# Side-chain edits in a nanobody against a helix-turn-helix DNA binding domain protein

The target was a helix-turn-helix DNA binding domain protein.

Target sequence: MTSLPTHITTEQRRTALRALGLPPALVQTVTVHQGDGVTAALYVLDREGRRIQHGDRTLTADVSIPAAEEVNTS

Starting nanobody, numbered sequentially along the chain: EVQLVESGGRLVRTGGSLRLSCAASGYSDSVTLMGWFRQAPGKEREVVAAIWWNFGGTWYADSVKGRFTISRDNAKNTVYLQMNSLKPEDTAVYYCARTDIGPDDETLDEAKKYWGQGTQVTVSS

Computed backbone of the complex, before any changes:
Amino acid sequence: MTSLPTHITTEQRRTALRALGLPPALVQTVTVHQGDGVTAALYVLDREGRRIQHGDRTLTADVSIPAAEEVNTS
Amino acid sequence: EVQLVESGGRLVRTGGSLRLSCAASGYSDSVTLMGWFRQAPGKEREVVAAIWWNFGGTWYADSVKGRFTISRDNAKNTVYLQMNSLKPEDTAVYYCARTDIGPDDETLDEAKKYWGQGTQVTVSS
């Protein structure tokens, strides 16, 4: 087994975001809550689909993406 | 081709309510972001509310929080903006916009972007 990584590549980061169903270009930050789901800061976009500056910060919105309910019944 | 058609804008009194609709065609496996923008005469266009189609996450500008609600109807491919407690400052042309982000898109420049022609909302004193 390899040890814990010392770096995360851009490709590793983008692959992880896509696995969560999040296009990397939309995501400023993401947090995975073990057992609960994902929260993310997603860019709010203007009419041309570009990021919006609000003062010296890029405008984002916090979203919660809950863990999927399992479609298992016994 | 995607087309966005806004409807529901009209004259209402201060304190009144109004629901705007934006009919949008199609679904995709990619994330779709839809939003409402407004522009009052002599003012810059501002973002009012947004919704991430696939999981229903929403965002609101501070000026409308608690008064406006964005929602979707998947069966009708329609996004709504419910506007309550309307004020004269809400007077503007309201535009619907949509951004489709494909699975292969690496930047927002690659996303497909659509917007409508607008619907007028006027709030009288």

Every structure and change in binding described here was predicted by computation, and none was measured.

## The binding loops, chiefly CDR3

The Thr99Ile + Pro103Thr variant's engagement with the target likely remained steady, and the starting design stayed the parent, the sequence on which further edits were made. Both edits lay in CDR3, one removing a hydroxyl and the other freeing the backbone from a proline ring. Neither design could be placed reliably on the target, so no contacts could be assigned.

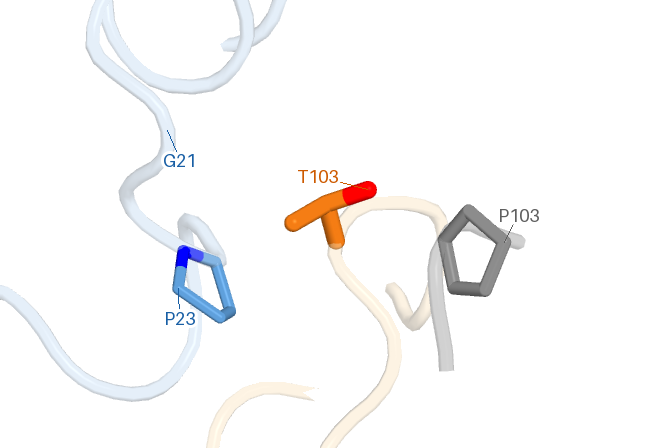
Pro103Thr with target Gly21 and Pro23, showing the old side chain in gray, the new one in orange and target residues in blue. In every panel, a dashed line is a polar contact in that particular model; some don't hold up in repeat predictions, and the text doesn't count them.

With Ile101Tyr, the predicted affinity of the binder for the target fell. A branched aliphatic side chain in CDR3 gave way to a larger, more polar aromatic one. The position may have tolerated that bulk poorly, although there was no dependable model of the complex to confirm it.

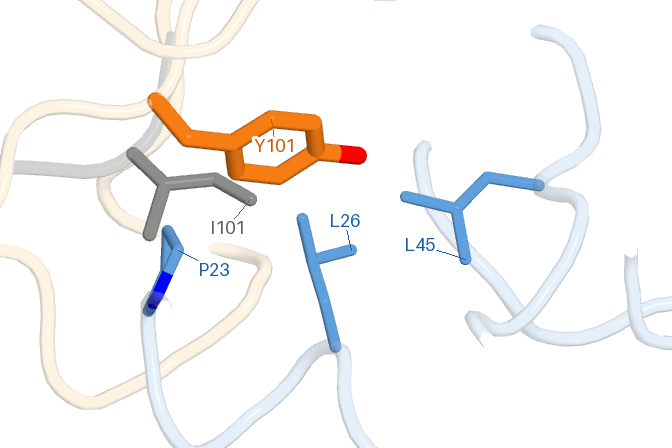
Ile101Tyr with target Pro23, Leu26 and Leu45.

Carrying Leu33Gly + Ile101Leu, the nanobody was predicted to be a weaker binder than the parent. The first edit removed a hydrophobic side chain from CDR1, and the second moved a branch point in CDR3. The binding geometry remained uncertain, and the loss could not be traced to either.

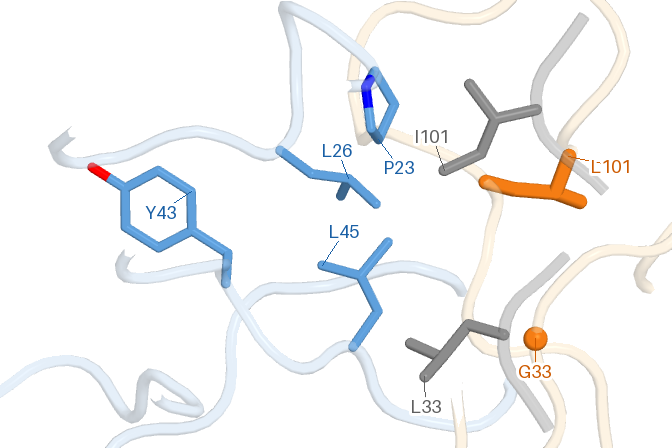
Leu33Gly + Ile101Leu with target Pro23, Leu26, Tyr43 and Leu45.

The Glu106Trp + Thr107Met variant's modelled engagement with the target faded. An acidic residue and a small polar one in CDR3 both became larger and more hydrophobic, but the added nonpolar surface did not settle the binder into a defined position.

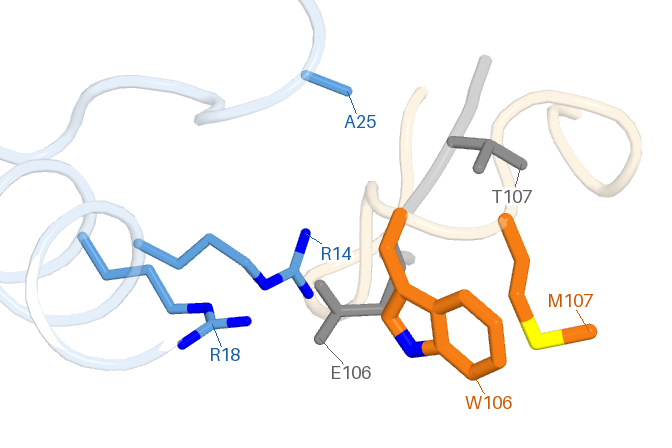
Glu106Trp + Thr107Met with target Arg14, Arg18 and Ala25.

With Phe55Ile + Thr99Glu, the computed affinity fell. CDR2 lost an aromatic ring, while a negative charge entered near the start of CDR3. Either could have been costly, and the models were too uncertain to distinguish them.

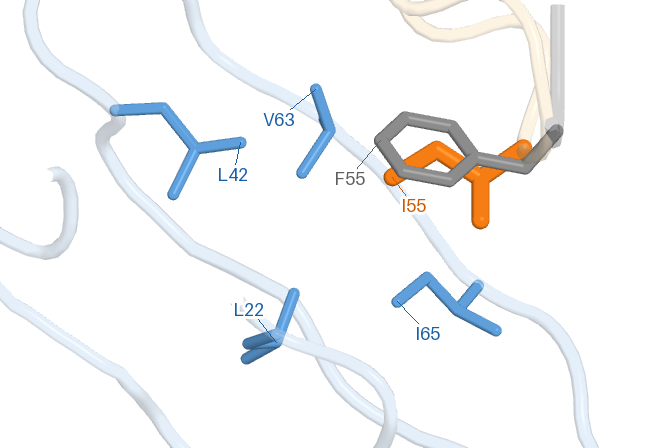
Phe55Ile with target Leu22, Leu42, Val63 and Ile65.

Carrying Val31Lys + Leu108Met, the nanobody was expected to bind more weakly than the parent. A small hydrophobic residue in CDR1 became long and charged, and a branched one in CDR3 became more flexible. No trustworthy contacts were available to explain the result.

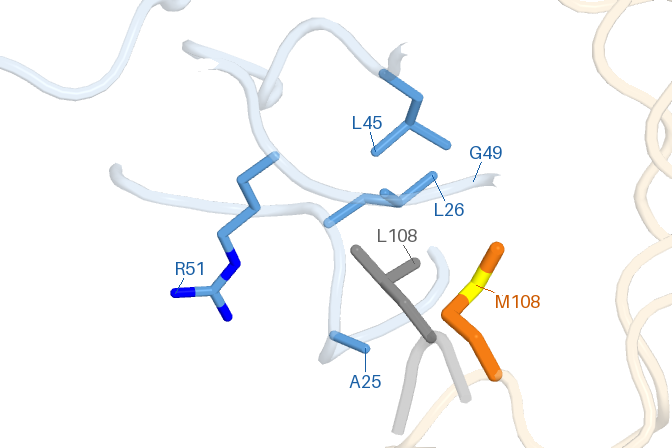
Leu108Met with target Ala25, Leu26, Leu45, Gly49 and Arg51.

The Thr99Phe + Glu106Asp variant's predicted engagement intensified, and it became the parent. The binder now took a defined position, with Phe99 against target Leu45 and Gly49, and Asp106 in a salt bridge with target Arg14. The ring plausibly covered nonpolar surface beyond threonine's reach, while aspartate held the same charge as glutamate on a shorter tether. Because the two CDR3 edits arrived together, neither could be credited alone.

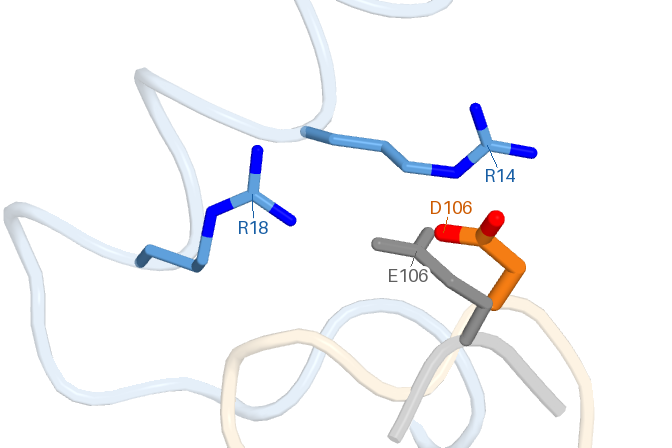
Glu106Asp with target Arg14 and Arg18.

With Pro103Glu, the predicted affinity fell. In the parent, Pro103 had rested against target Arg18 and hydrogen-bonded to it through the backbone, whereas the variant could no longer be positioned with confidence. An acid near an arginine might seem complementary, but this part of CDR3 apparently did not suit a long, charged side chain.

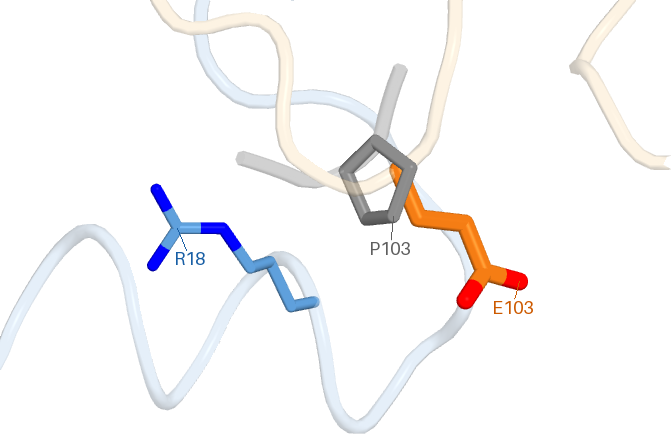
Pro103Glu with target Arg18.

## CDR2 and the target's strands

Carrying Gly57Phe, the nanobody was predicted to bind about as well as the parent, which was retained. Gly57 in CDR2 had only grazed target Val63, whereas phenylalanine lay against both Val63 and Ile65. Elsewhere, the framework gained contacts with target Leu45, Glu48 and Ile52, while CDR3 lost contacts with target Pro23, Glu48 and Arg51. The gains and losses may have cancelled.

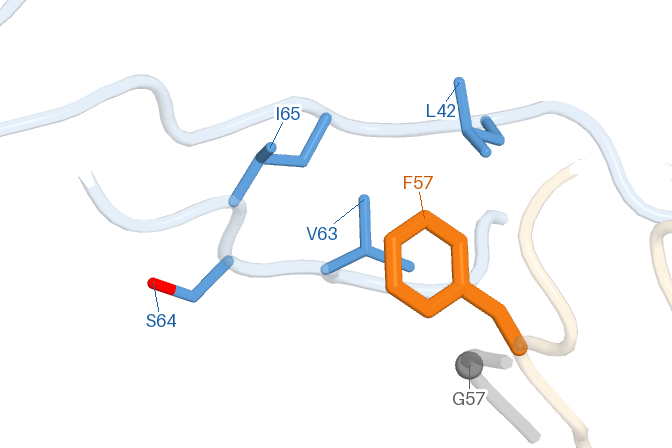
Gly57Phe with target Leu42, Val63, Ser64 and Ile65.

The Trp52Tyr variant's modelled engagement intensified greatly, making it the new parent. Trp52 in CDR2 had touched target Leu26, Leu42, Val44 and Ala61. Tyrosine exchanged the Val44 contact for one with Val63 and added a hydrogen bond to the backbone of target Tyr43. Binder Val31 and Phe55 also reached target Leu26 and Val63, respectively, although binder Leu108 left target Arg51. The smaller ring probably suited this site because it preserved hydrophobic packing while offering a hydroxyl to the strand backbone.

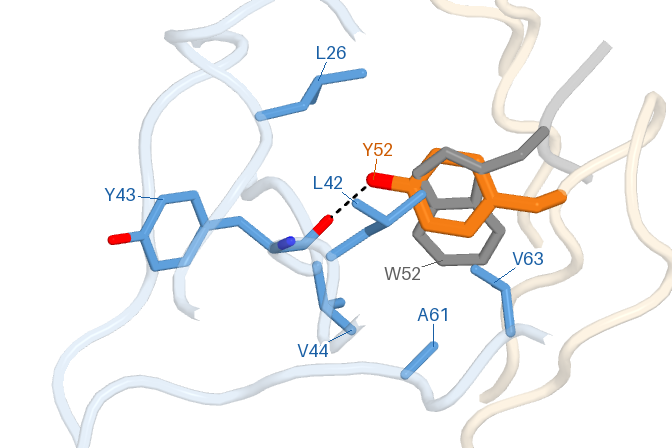
Trp52Tyr with target Leu26, Leu42, Tyr43, Val44, Ala61 and Val63.

## The loops across the target's helices and strands

With Pro103Val + Asp104Arg, the computed affinity rose, and both edits were carried forward. In the parent, Pro103 only skimmed target Arg18, Pro23 and Pro24, and Asp104 scarcely reached Arg18. Val103 settled against target Arg18, Gly21 and Pro23, while Arg104 lay along Arg18 despite their shared positive charge. Closer packing may have outweighed the repulsion, but the pair did not reveal what each edit contributed.

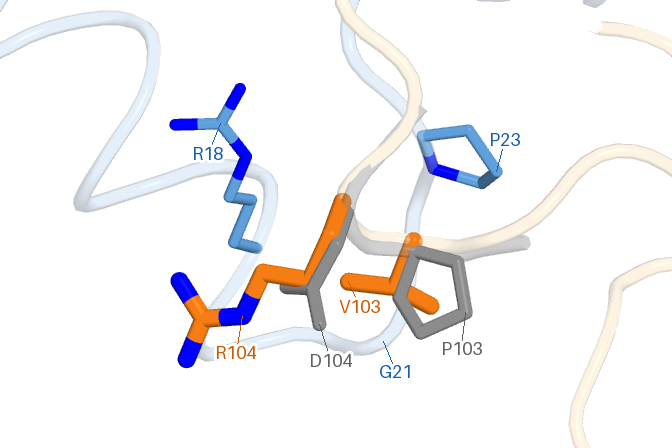
Pro103Val + Asp104Arg with target Arg18, Gly21 and Pro23.

Carrying Gly57Tyr + Asp109Gln, the nanobody was predicted to be a far weaker binder than the parent. Tyr57 made fuller contact with target Val63, but binder Phe55 lost its hold on target Leu22. In CDR3, neutral Gln109 gave up the salt bridge to target Arg50 and merely brushed that loop. Since an aromatic ring had been tolerated at position 57, the lost charge pair was the likelier cause, though it was not tested alone.

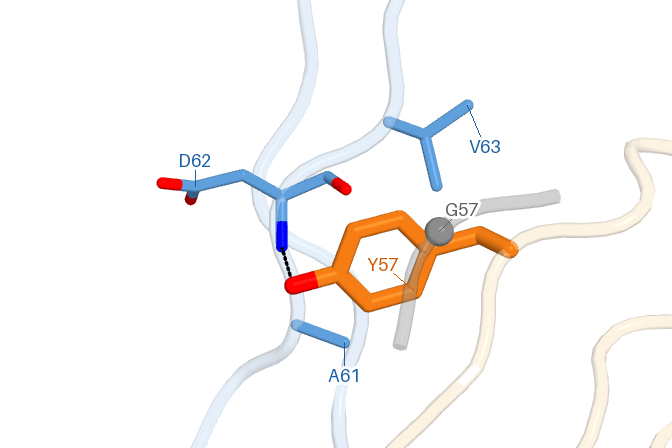
Gly57Tyr with target Ala61, Asp62 and Val63.

The Phe55Trp + Asp105Trp variant's predicted engagement faded sharply. Phe55 had spanned target Leu22, Leu42, Val63 and Ile65, but tryptophan kept only Leu42 and Val63, suggesting that the larger ring fitted this hydrophobic patch poorly. In CDR3, Asp105 had lightly touched target Pro24 and Ala25, whereas Trp105 found no lasting partner. That edit may have added to the loss by exposing a large nonpolar group.

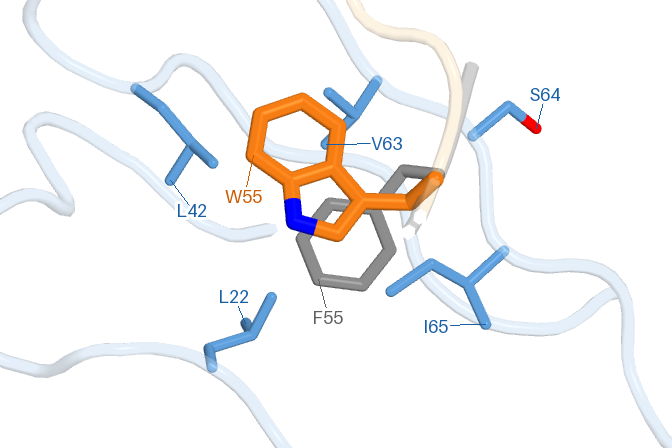
Phe55Trp with target Leu22, Leu42, Val63, Ser64 and Ile65.

With Gly57Leu + Arg104Ser, the modelled affinity fell. Leu57 lay along target Ala61, Asp62 and Val63, a strand that glycine had hardly reached. Ser104 removed the like-charge pairing with target Arg18, but also most of the packing against it. The framework gained contacts, yet binder Val31 and Leu108 left target Leu26, and Tyr52 left target Val63. Either the shorter residue at 104 or the disturbed hydrophobic contacts could have been responsible.

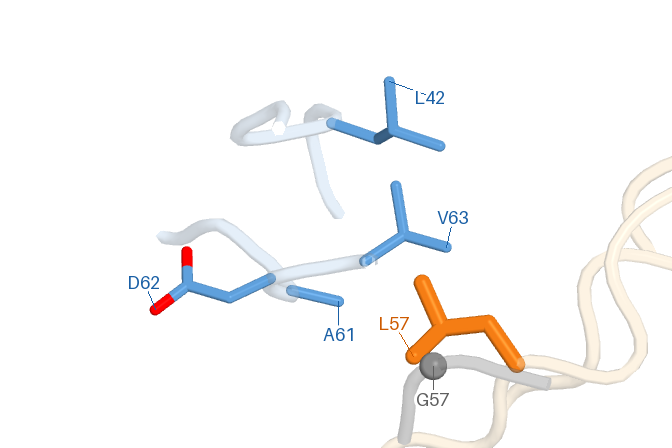
Gly57Leu with target Leu42, Ala61, Asp62 and Val63.

Carrying Met34Val + Tyr52Trp, the nanobody was expected to bind far more weakly than the parent. Position 34 in CDR1 made no persistent target contact with either side chain. The restored tryptophan still touched target Leu26, Leu42 and Val63, but lost Ala61 and the hydrogen bond to the Tyr43 backbone. This mirrored the earlier single edit and pointed to position 52, although an effect of Val34 within the fold could not be excluded.

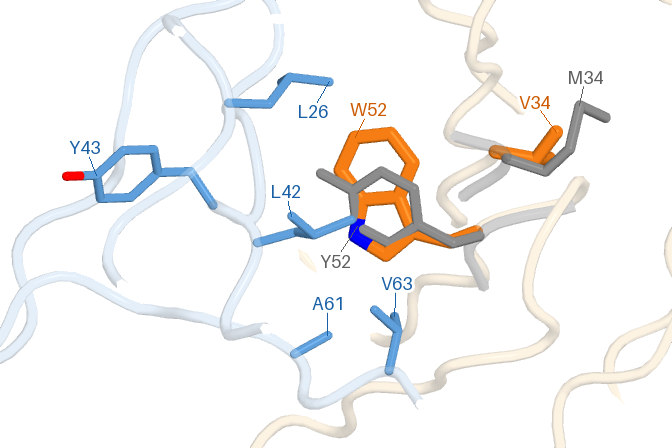
Met34Val + Tyr52Trp with target Leu26, Leu42, Tyr43, Ala61 and Val63.

The Trp59Phe + Val103Gln variant's computed engagement faded. In CDR2, the smaller ring kept target Val44 and Leu59 but no longer reached Ala61. Gln103 still touched target Gly21 and Pro23, and traded packing against Arg18 for hydrogen bonds, one from its own backbone to Arg18 and one to the Gly21 backbone. These bonds apparently did not repay the lost packing, perhaps because polar groups must shed water to form them.

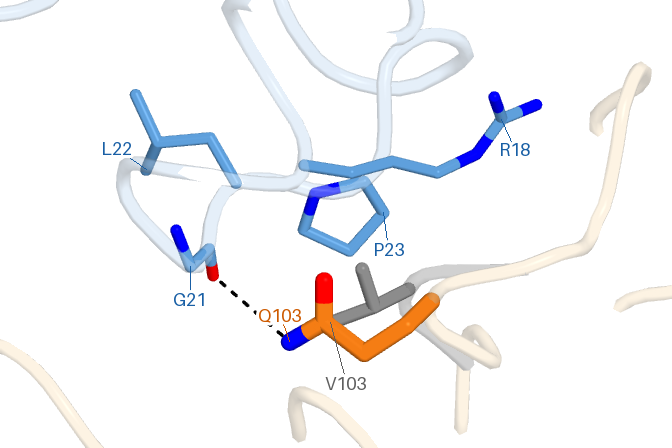
Val103Gln with target Arg18, Gly21, Leu22 and Pro23.

With Ile101Leu + Asp106Tyr, the predicted affinity fell steeply. Ile101 had contacted target Pro23 and Leu26, whereas leucine reached only Leu26. Asp106, which in this parent paired with target Arg18, gave way to a tyrosine that only grazed target Arg14 and Ala25. Binder Arg104 also lost its close charge approach to Arg18. Both the broken salt bridge and the altered branching probably mattered, in unknown proportions.

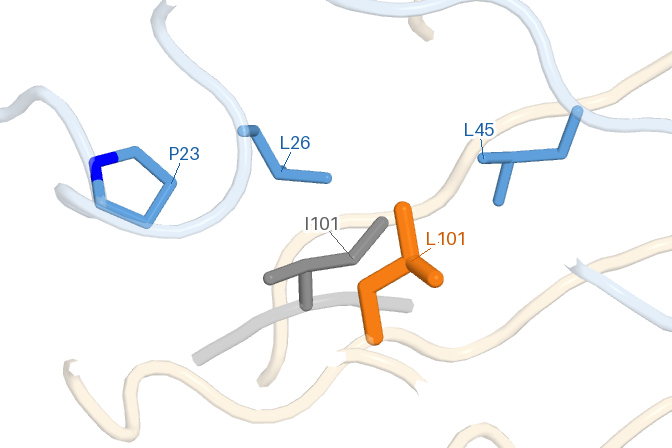
Ile101Leu with target Pro23, Leu26 and Leu45.

## The interface as a whole

The highest-ranked design carried Trp52Tyr + Thr99Phe + Pro103Val + Asp104Arg + Glu106Asp. It was predicted to bind far better than the starting nanobody, and its interface was modelled with moderate confidence.

Final sequence: EVQLVESGGRLVRTGGSLRLSCAASGYSDSVTLMGWFRQAPGKEREVVAAIYWNFGGTWYADSVKGRFTISRDNAKNTVYLQMNSLKPEDTAVYYCARFDIGVRDDTLDEAKKYWGQGTQVTVSS

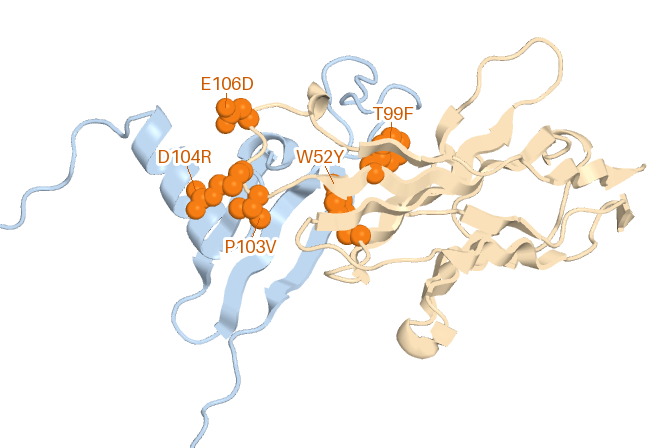
The final complex, with the target in pale blue, the binder in pale orange and side chains that differ from the start as orange spheres.

The predictions favored aromatic side chains of particular sizes in CDR2, laid across the target's hydrophobic strands. The clearest preference was for tyrosine at binder position 52, where it both packed and hydrogen-bonded to the target's Tyr43 backbone. Paired edits gave less direct support to Phe55 and Trp59 beside it.

In CDR3, the predictions favored Phe99 against target Leu45, and the compact, branched Ile101 and Val103 around target Pro23, with binder Val31 and Leu108 covering target Leu26. Acidic residues at binder positions 106 and 109 complemented target Arg18 and Arg50. Most of these preferences also rested on combined edits.

The changes to avoid, on these predictions, were tryptophan at 52 or 55, a smaller ring at 59, tyrosine or leucine at 101, long polar side chains at 103, and loss of either salt bridge. Extra bulk at 57 added contacts but appeared in no improved variant. Overall, the models favored side chains sized to their hydrophobic patches, flanked by acids that met the target's arginines.